A helical minibinder against a bacterial 2Fe-2S ferredoxin-type domain

The target surface covered by this binder centered on a short, partly hydrophobic stretch of helix and loop. An acidic loop lay to one side, and the start of the target's chain to the other. All structures and outcomes here are computational predictions, and none comes from an assay.

Target sequence: MKTVQRTWIVNGESRTVEIPPARRLIDVLRQDLKLTGVKEGCGEGECGACTILLNGAPVVSCLIPAGQVENGADIMTVEGLEKTERGRLLQQAYADKGAVQCGFCIPGMLMSSYALLSREPQPTEAQIREAHAGNLCRCTGYQKIVEAVQWAVEREGRAEGEGK

Starting binder sequence: NKEEAREYFRLLTKSFAKMSSNKKLAESFLNSSTVASNFAKVLGDVDAKEVEKRMSEAIKAASKDKKLSPKQIMFLQRNVLYEYLGDKDIQ

Computed backbone of the complex, before any changes:
């Protein structure tokens, strides 16, 4: 099988892989890069379990041909959240509000929350619910996710003081 | 090979459908040079520059009196790629 070489910034670190262009991004992340925090549910883009950030935008990694991801692209997975203050706050918020019952969907939910707060630091409840509409979770319910995001926003604002 | 090329295009189409509300991301994904290069590598025995040229020509012809949406661009790219796959491969 013919391959291409790709160099990406993955969770803040430069990583180089040799991959077939049609290999799914989730398979590269999990198998070639050993980032097994990225989970696959449906494999059809319907459940959002595989959500990662590509150049800051939430995408379903189970549908992306890895060859479409250009050199120098910035990829963040759930493993990268601990490297940021916002990511650490979100992980703490999820735990404190009990939004952790189904561990399979939580990595994707966290990535969607992180992306939302990067675009909208003071989101309304409606904006929170819309940002997570692509992430299916039947165990936890979206109310706890909403509360976790709101908790994180309050704590982030307190820690930063005035301003953004 | 053709089976891999069909799977590549299926994935590209489905991923585009999921990102189409993010216009900037969708436009980046539909870069004809990237699509043509990946398609030619997966299919084999085709010239990536000729594939890209056909896509660019189709897009230019369709856009001469209007701007094209990412969905319209994807449609034109699809029609070019189907020519390499043949009639019985259009599924």
């Amino acid at each position: 099988m013919k391959t291409v070489q790709r160099t990406w910034i993955v969770n803040g670190e430069s990583r180089t892989v040799e991959i077939p262009p049609a290999r799914r991004l989730i398979d590269v992340l999990r198998q070639d890069l050993k980032l097994t925090g990225v989970k696959e549910g449906c494999g059809e883009g319907e459940c959002g379990a595989c959500t990662i950030l590509l150049n800051g935008a939430p995408v379903v990694s189970c549908l992306i041909p890895a060859g479409q991801v250009e050199n120098g692209a910035d990829i963040m997975t759930v493993e990268g959240l601990e490297k940021t203050e916002r990511g650490r706050l979100l992980q703490q918020a999820y735990a404190d509000k009990g939004a952790v019952q189904c561990g399979f969907c939580i990595p994707g939910m966290l990535m969607s929350s992180y992306a939302l707060l990067s675009r909208e630091p003071q989101p309304t409840e409606a904006q929170i619910r819309e940002a997570h509409a692509g992430n299916l979770c039947r165990c936890t319910g979206y109310q706890k996710i909403v509360e976790a995001v709101q908790w994180a926003v309050e704590r982030e604002g307190r820690a930063e003081g005035e301003g953004k | 090979n053709k089976e891999e090329a069909r799977e590549y295009f299926r994935l590209l189409t489905k991923s585009f459908a999921k990102m189409s509300s993010n216009k900037k991301l969708a436009e980046s994904f539909l870069n004809s040079s990237t699509v043509a290069s990946n398609f030619a590598k997966v299919l084999g025995d085709v010239d990536a520059k000729e594939v890209e040229k056909r896509m660019s020509e189709a897009i230019k012809a369709a856009s001469k009196d209007k701007k094209l949406s990412p969905k319209q661009i994807m449609f034109l790219q699809r029609n070019v790629l189907y020519e390499y796959l043949g009639d019985k491969d259009i599924q």

The binder's first helix lay across target L63, I64 and P65 and reached toward target E44. Its second helix brought F29 against target I64 and Q68, while its third met target P21, G67 and Q68. Each candidate was compared with the baseline, the best design up to that point, which was initially the starting binder. Residues below belong to the binder unless marked as the target's.

The first candidate combined V35D and V42I in the third helix. V35 had grazed target Q68, and V42 had rested on target P21. It ranked far worse, and no reliable bound arrangement emerged. A charge at a sheltered position may have been costly, or isoleucine too large, but the two effects could not be separated.

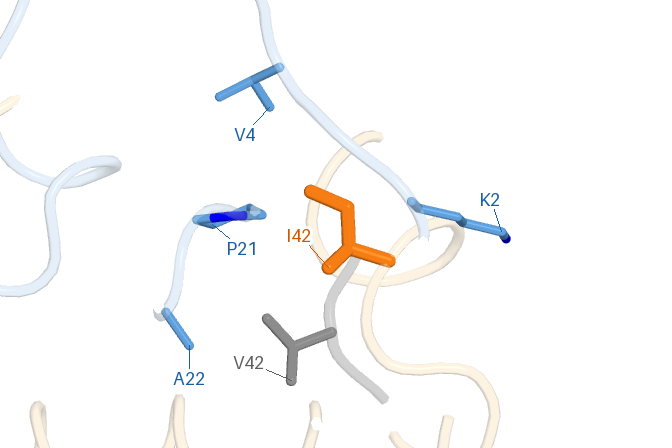
V42I overlaid on the earlier design's pose near target V4, P21 and A22, with the old side chain gray, the new one orange and target residues blue. Dashes in these pictures mark polar contacts in a single prediction; the description keeps to bonds found in a majority of the models.

Next came L11Y and L12Q in the first helix, where L11 had nestled against target R24, L63 and P65, and L12 against target Q68. This pair ranked far worse and could not be placed on the target with confidence. Exchanging neighboring leucines for a bulky ring and a polar amide plausibly spoiled the helix's hydrophobic face.

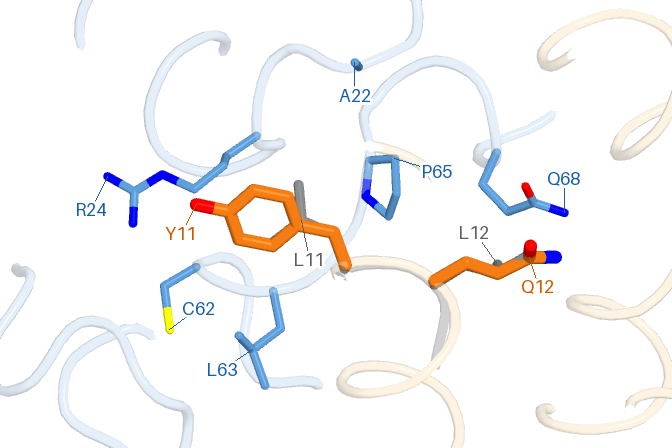
L11Y and L12Q beside target R24, L63, P65 and Q68.

E4R was paired with N38I. E4, in the first helix, had only brushed target M1. N38, in the third, had sat against target P21 and hydrogen-bonded to target Q68 and the backbone of target G67. The candidate ranked worse. R4 remained marginal, and I38 touched the same neighbors without the hydrogen bonds, while S15 lost target I64 and V42 lost target P21. Isoleucine's side chain cannot hydrogen-bond, which likely mattered here.

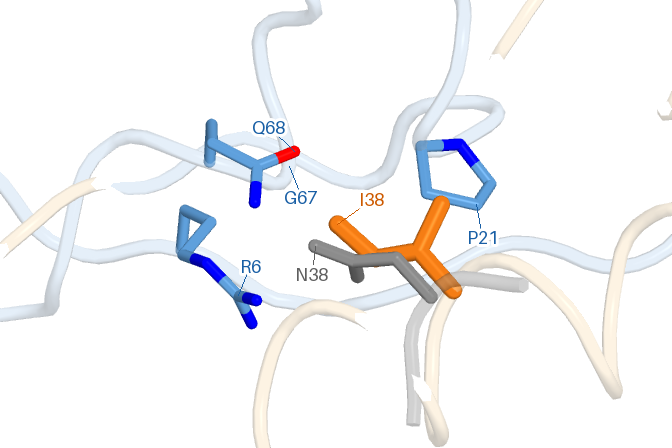
N38I with target P21, G67 and Q68.

Another candidate joined E4Q, at the edge near target M1, to L11R, replacing the leucine that lay on target R24, L63 and P65. Its ranking was worse. Q4 settled against target M1, but R11 lost target L63 and brought a positive charge close to target R24. Repulsion and poorer hydrophobic packing were the likely causes.

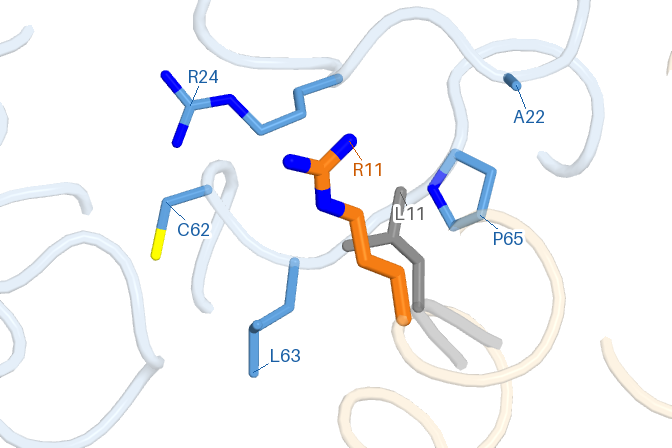
L11R near target R24, L63 and P65.

L12I and K41E altered the leucine on target Q68 and a third-helix lysine that lay along target K2, V4 and P21. The result ranked far worse, with no dependable pose. Glutamate might seem a natural partner for target K2, but it is shorter than lysine and may have put charge against a nonpolar patch. The reshaped side chain at 12 could also have contributed.

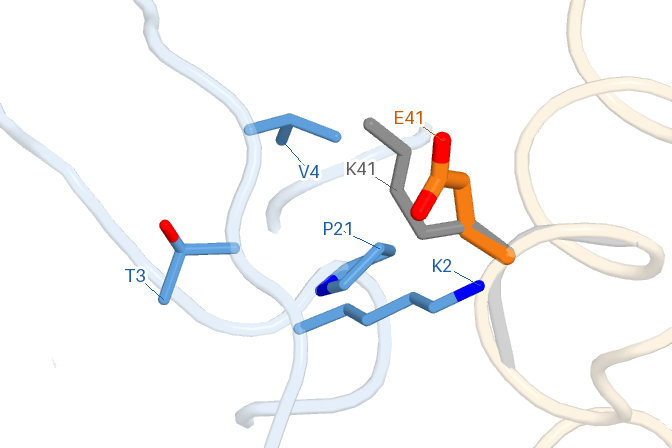
K41E near target K2, V4 and P21.

F9A came together with K41L. F9, in the first helix, had made no lasting target contact, whereas K41 had touched target K2, V4 and P21. This candidate ranked better and became the baseline. A9 stayed out of the interface, and L41 lay against target K2 and P21. Leucine may have supplied the packing of lysine's hydrocarbon stem without a like charge near target K2, although F9A could have helped indirectly.

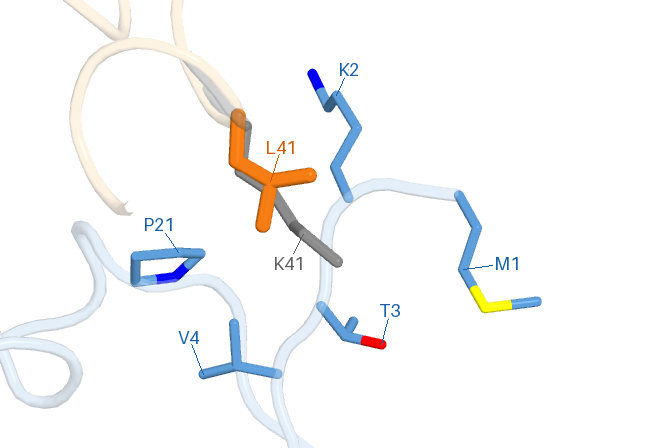
K41L with target K2, T3, V4 and P21.

On that background, L12I was combined with K14R. L12 had leaned on target Q68, while K14, also in the first helix, had touched target L63 and formed a salt bridge with target E44. The pair ranked worse. I12 reached target P65 as well as Q68, and R14 kept target L63 but lost the salt bridge. That loss offered a plausible explanation, since keeping a charge does not guarantee keeping its geometry.

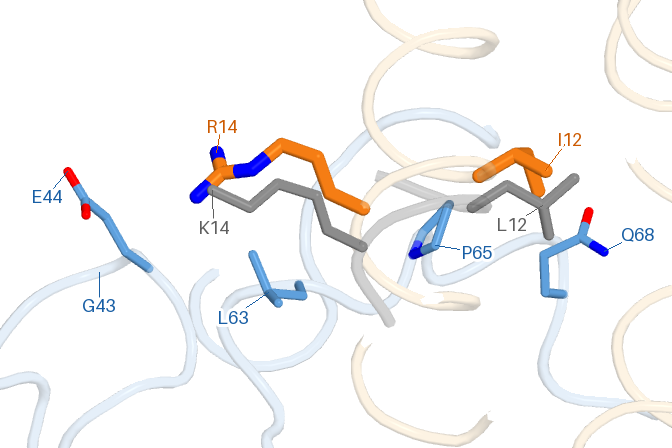
K14R and L12I with target E44, L63, P65 and Q68.

The next swaps were K18P and N38L. K18, late in the first helix, had contacted target V60 and hydrogen-bonded to the backbone of target G45; N38 had bonded to target G67 and Q68. The design ranked far worse, and its placement was uncertain. Proline tends to disrupt helices and leucine lacks asparagine's polar group, so either could have been responsible.

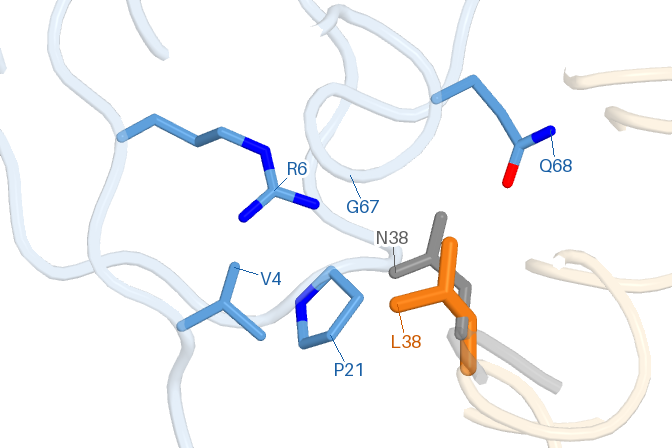
N38L near target P21, G67 and Q68.

L11Y and N38L were then tried together, changing both the leucine on target R24, L63 and P65 and the asparagine bonded to target G67 and Q68. This combination also ranked far worse, without a trustworthy pose. It may have disturbed the grip of the first and third helices at once.

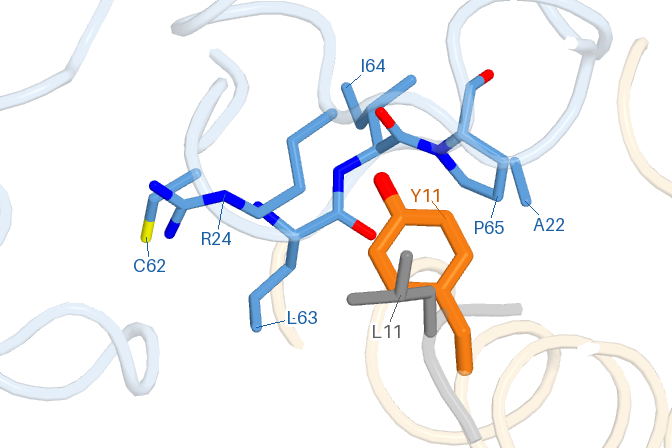
L11Y overlaid on the earlier design's pose near target R24, L63 and P65.

S15D accompanied L25M. S15, in the first helix, had fitted against target L63 and I64, and L25, in the second, had skimmed target A57 and V59. The candidate ranked far worse. M25 made fuller contact with target L54, A57 and V59, but D15 only grazed target L63, and K18 lost its bond to target G45. A carboxylate facing hydrophobic side chains probably cost more than the methionine could return.

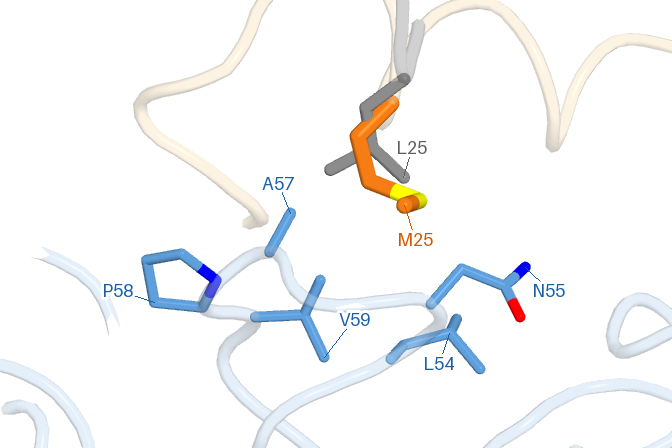
L25M with target L54, A57 and V59.

V35T was tried with A58K. V35 had made only glancing contact with target Q68, and A58, in the fourth helix, had no persistent target contact. These swaps ranked better and were carried forward with F9A and K41L. T35 hydrogen-bonded to target Q68, while K58 remained away from the interface. L25 settled onto target V59, and F29 gained target L54 but gave up its backbone bond to target Q68. Threonine adds a hydroxyl to a valine-like shape without the charge of aspartate, making it the likelier contributor, though it was never tested alone.

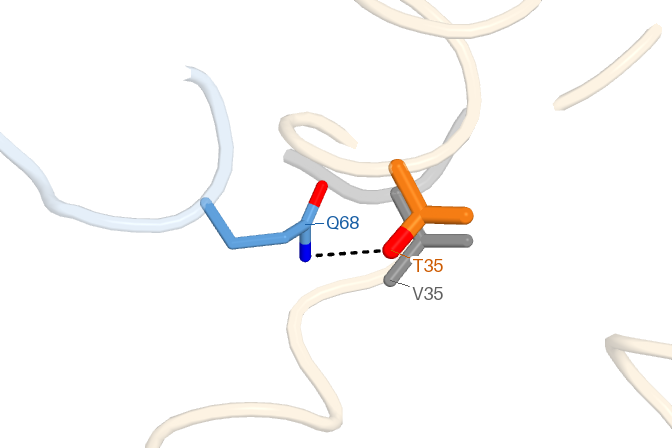
V35T beside target Q68.

K18S and Q72K followed. In this baseline, K18 lay on target G45 and V60 and formed a salt bridge with target E46, while Q72, in the fifth helix, had no regular target partner. The ranking was essentially unchanged, so the baseline stayed. S18 merely brushed target V60 and L63, and K72 found no partner. M19 gained target I64 and L25 gained target L54, perhaps offsetting the lost salt bridge.

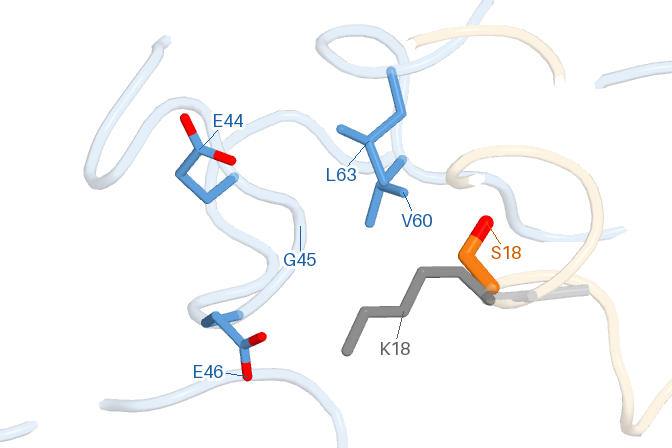
K18S near target G45, E46, V60 and L63.

R10K and S15T both lay in the first helix, where R10 now formed a salt bridge with target E44 and S15 sat on target L63 and I64. Together they ranked far worse. K10 lost steady contact with the target. T15 kept both neighbors and added a hydrogen bond to the backbone of target L63, while K18 gained target L63 and F29 lost target L54. Lysine's shorter reach or crowding by threonine may have outweighed the new bond.

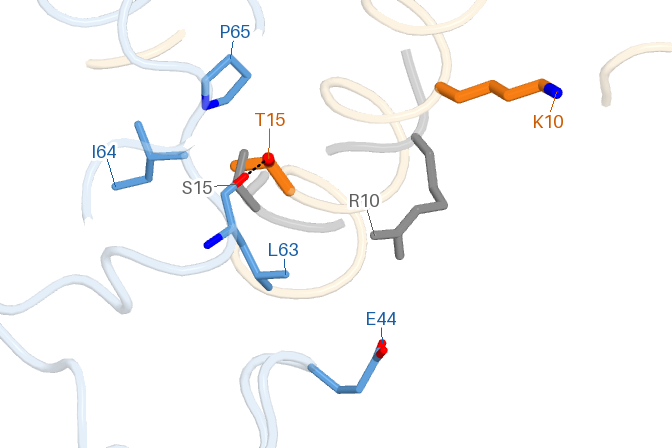
S15T and R10K with target E44, L63 and I64.

L12S was coupled with F29M. L12 had rested on target Q68, and the F29 ring had spanned target L54, I64 and Q68. This design ranked far worse. S12 scarcely reached target P65 and Q68, and M29 lost target L54. Although K18 picked up target L63, the R10 salt bridge and the bond from N38 to target Q68 disappeared. Less bulk around target Q68 may have loosened the wider interface.

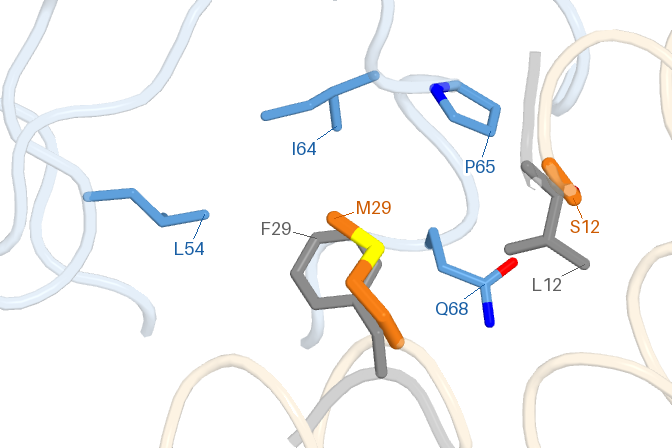
F29M and L12S with target L54, I64, P65 and Q68.

N22E and T34H changed a loop residue that had brushed target A57 and a third-helix residue that by now hydrogen-bonded to target E70. The candidate ranked far worse. E22 lay against target A57, and L25 gained target L54. H34 touched target Q68 and bonded to the backbone of target G67 instead of target E70. Losing the E70 bond may have mattered, but the contacts did not explain so large a drop.

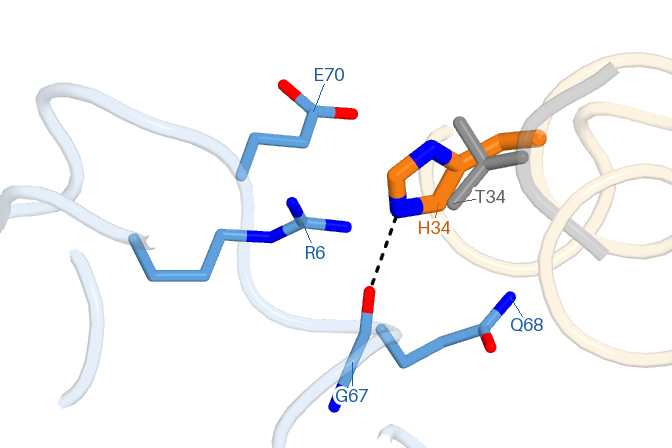
T34H with target G67, Q68 and E70.

E4M was combined with L11Y. E4 had grazed target M1 and A22, while L11 had covered target R24, L63 and P65. The outcome was a far worse ranking. M4 rested on target M1, but Y11 retained only target P65. R10 also lost its salt bridge, and L25 lost target V59. Tyrosine probably fitted the leucine's site poorly, consistent with the other candidates that carried it.

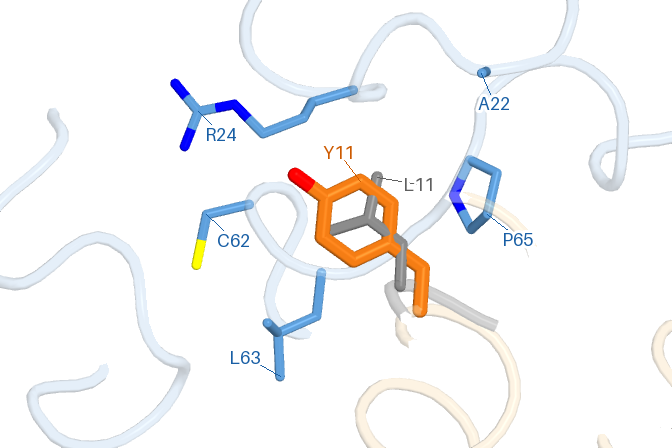
L11Y with target R24, L63 and P65.

The best design overall carried F9A, V35T, K41L and A58K. It ranked far better than the starting binder, and its interface was predicted with confidence.

Final binder sequence: NKEEAREYARLLTKSFAKMSSNKKLAESFLNSSTTASNFALVLGDVDAKEVEKRMSEKIKAASKDKKLSPKQIMFLQRNVLYEYLGDKDIQ

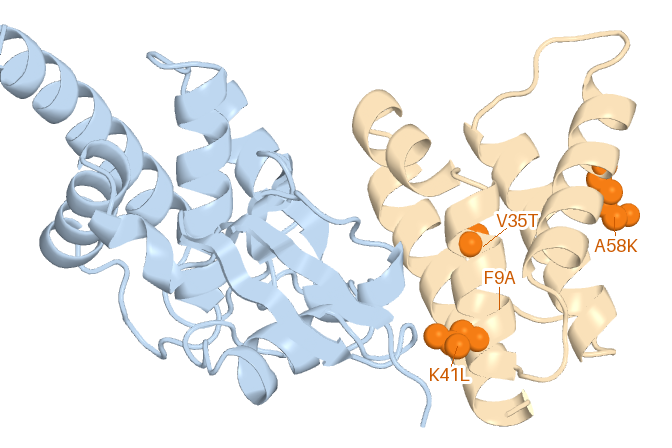
The final complex, with the target pale blue, the binder pale orange and side chains that differ from the start as orange spheres.

For this target, the predictions favored a hydrophobic center built from L11 on target L63 and P65, a small uncharged S15 on target L63 and I64, and an F29 ring across target L54 and I64. Target Q68 was the polar hub, flanked by L12 and hydrogen-bonded by Y8, T35 and N38, with N38 also bonding to the backbone of target G67. At the edges, the favored design placed R10 and K14 against target E44, N31 and T34 against target E70, and nonpolar L41 and V42 on target P21. K18 appeared more negotiable.

The predictions disfavored candidates with tyrosine or arginine at 11, replacements for L12, hydrophobic residues at 38, proline at 18, or acidic residues at 15, 35 or 41. Even conservative swaps at 10, 14 and 15 appeared in designs that ranked worse. Because swaps always came in pairs, these preferences remain inferences, but they favored preserving the snug center and its polar partners over simply adding contacts.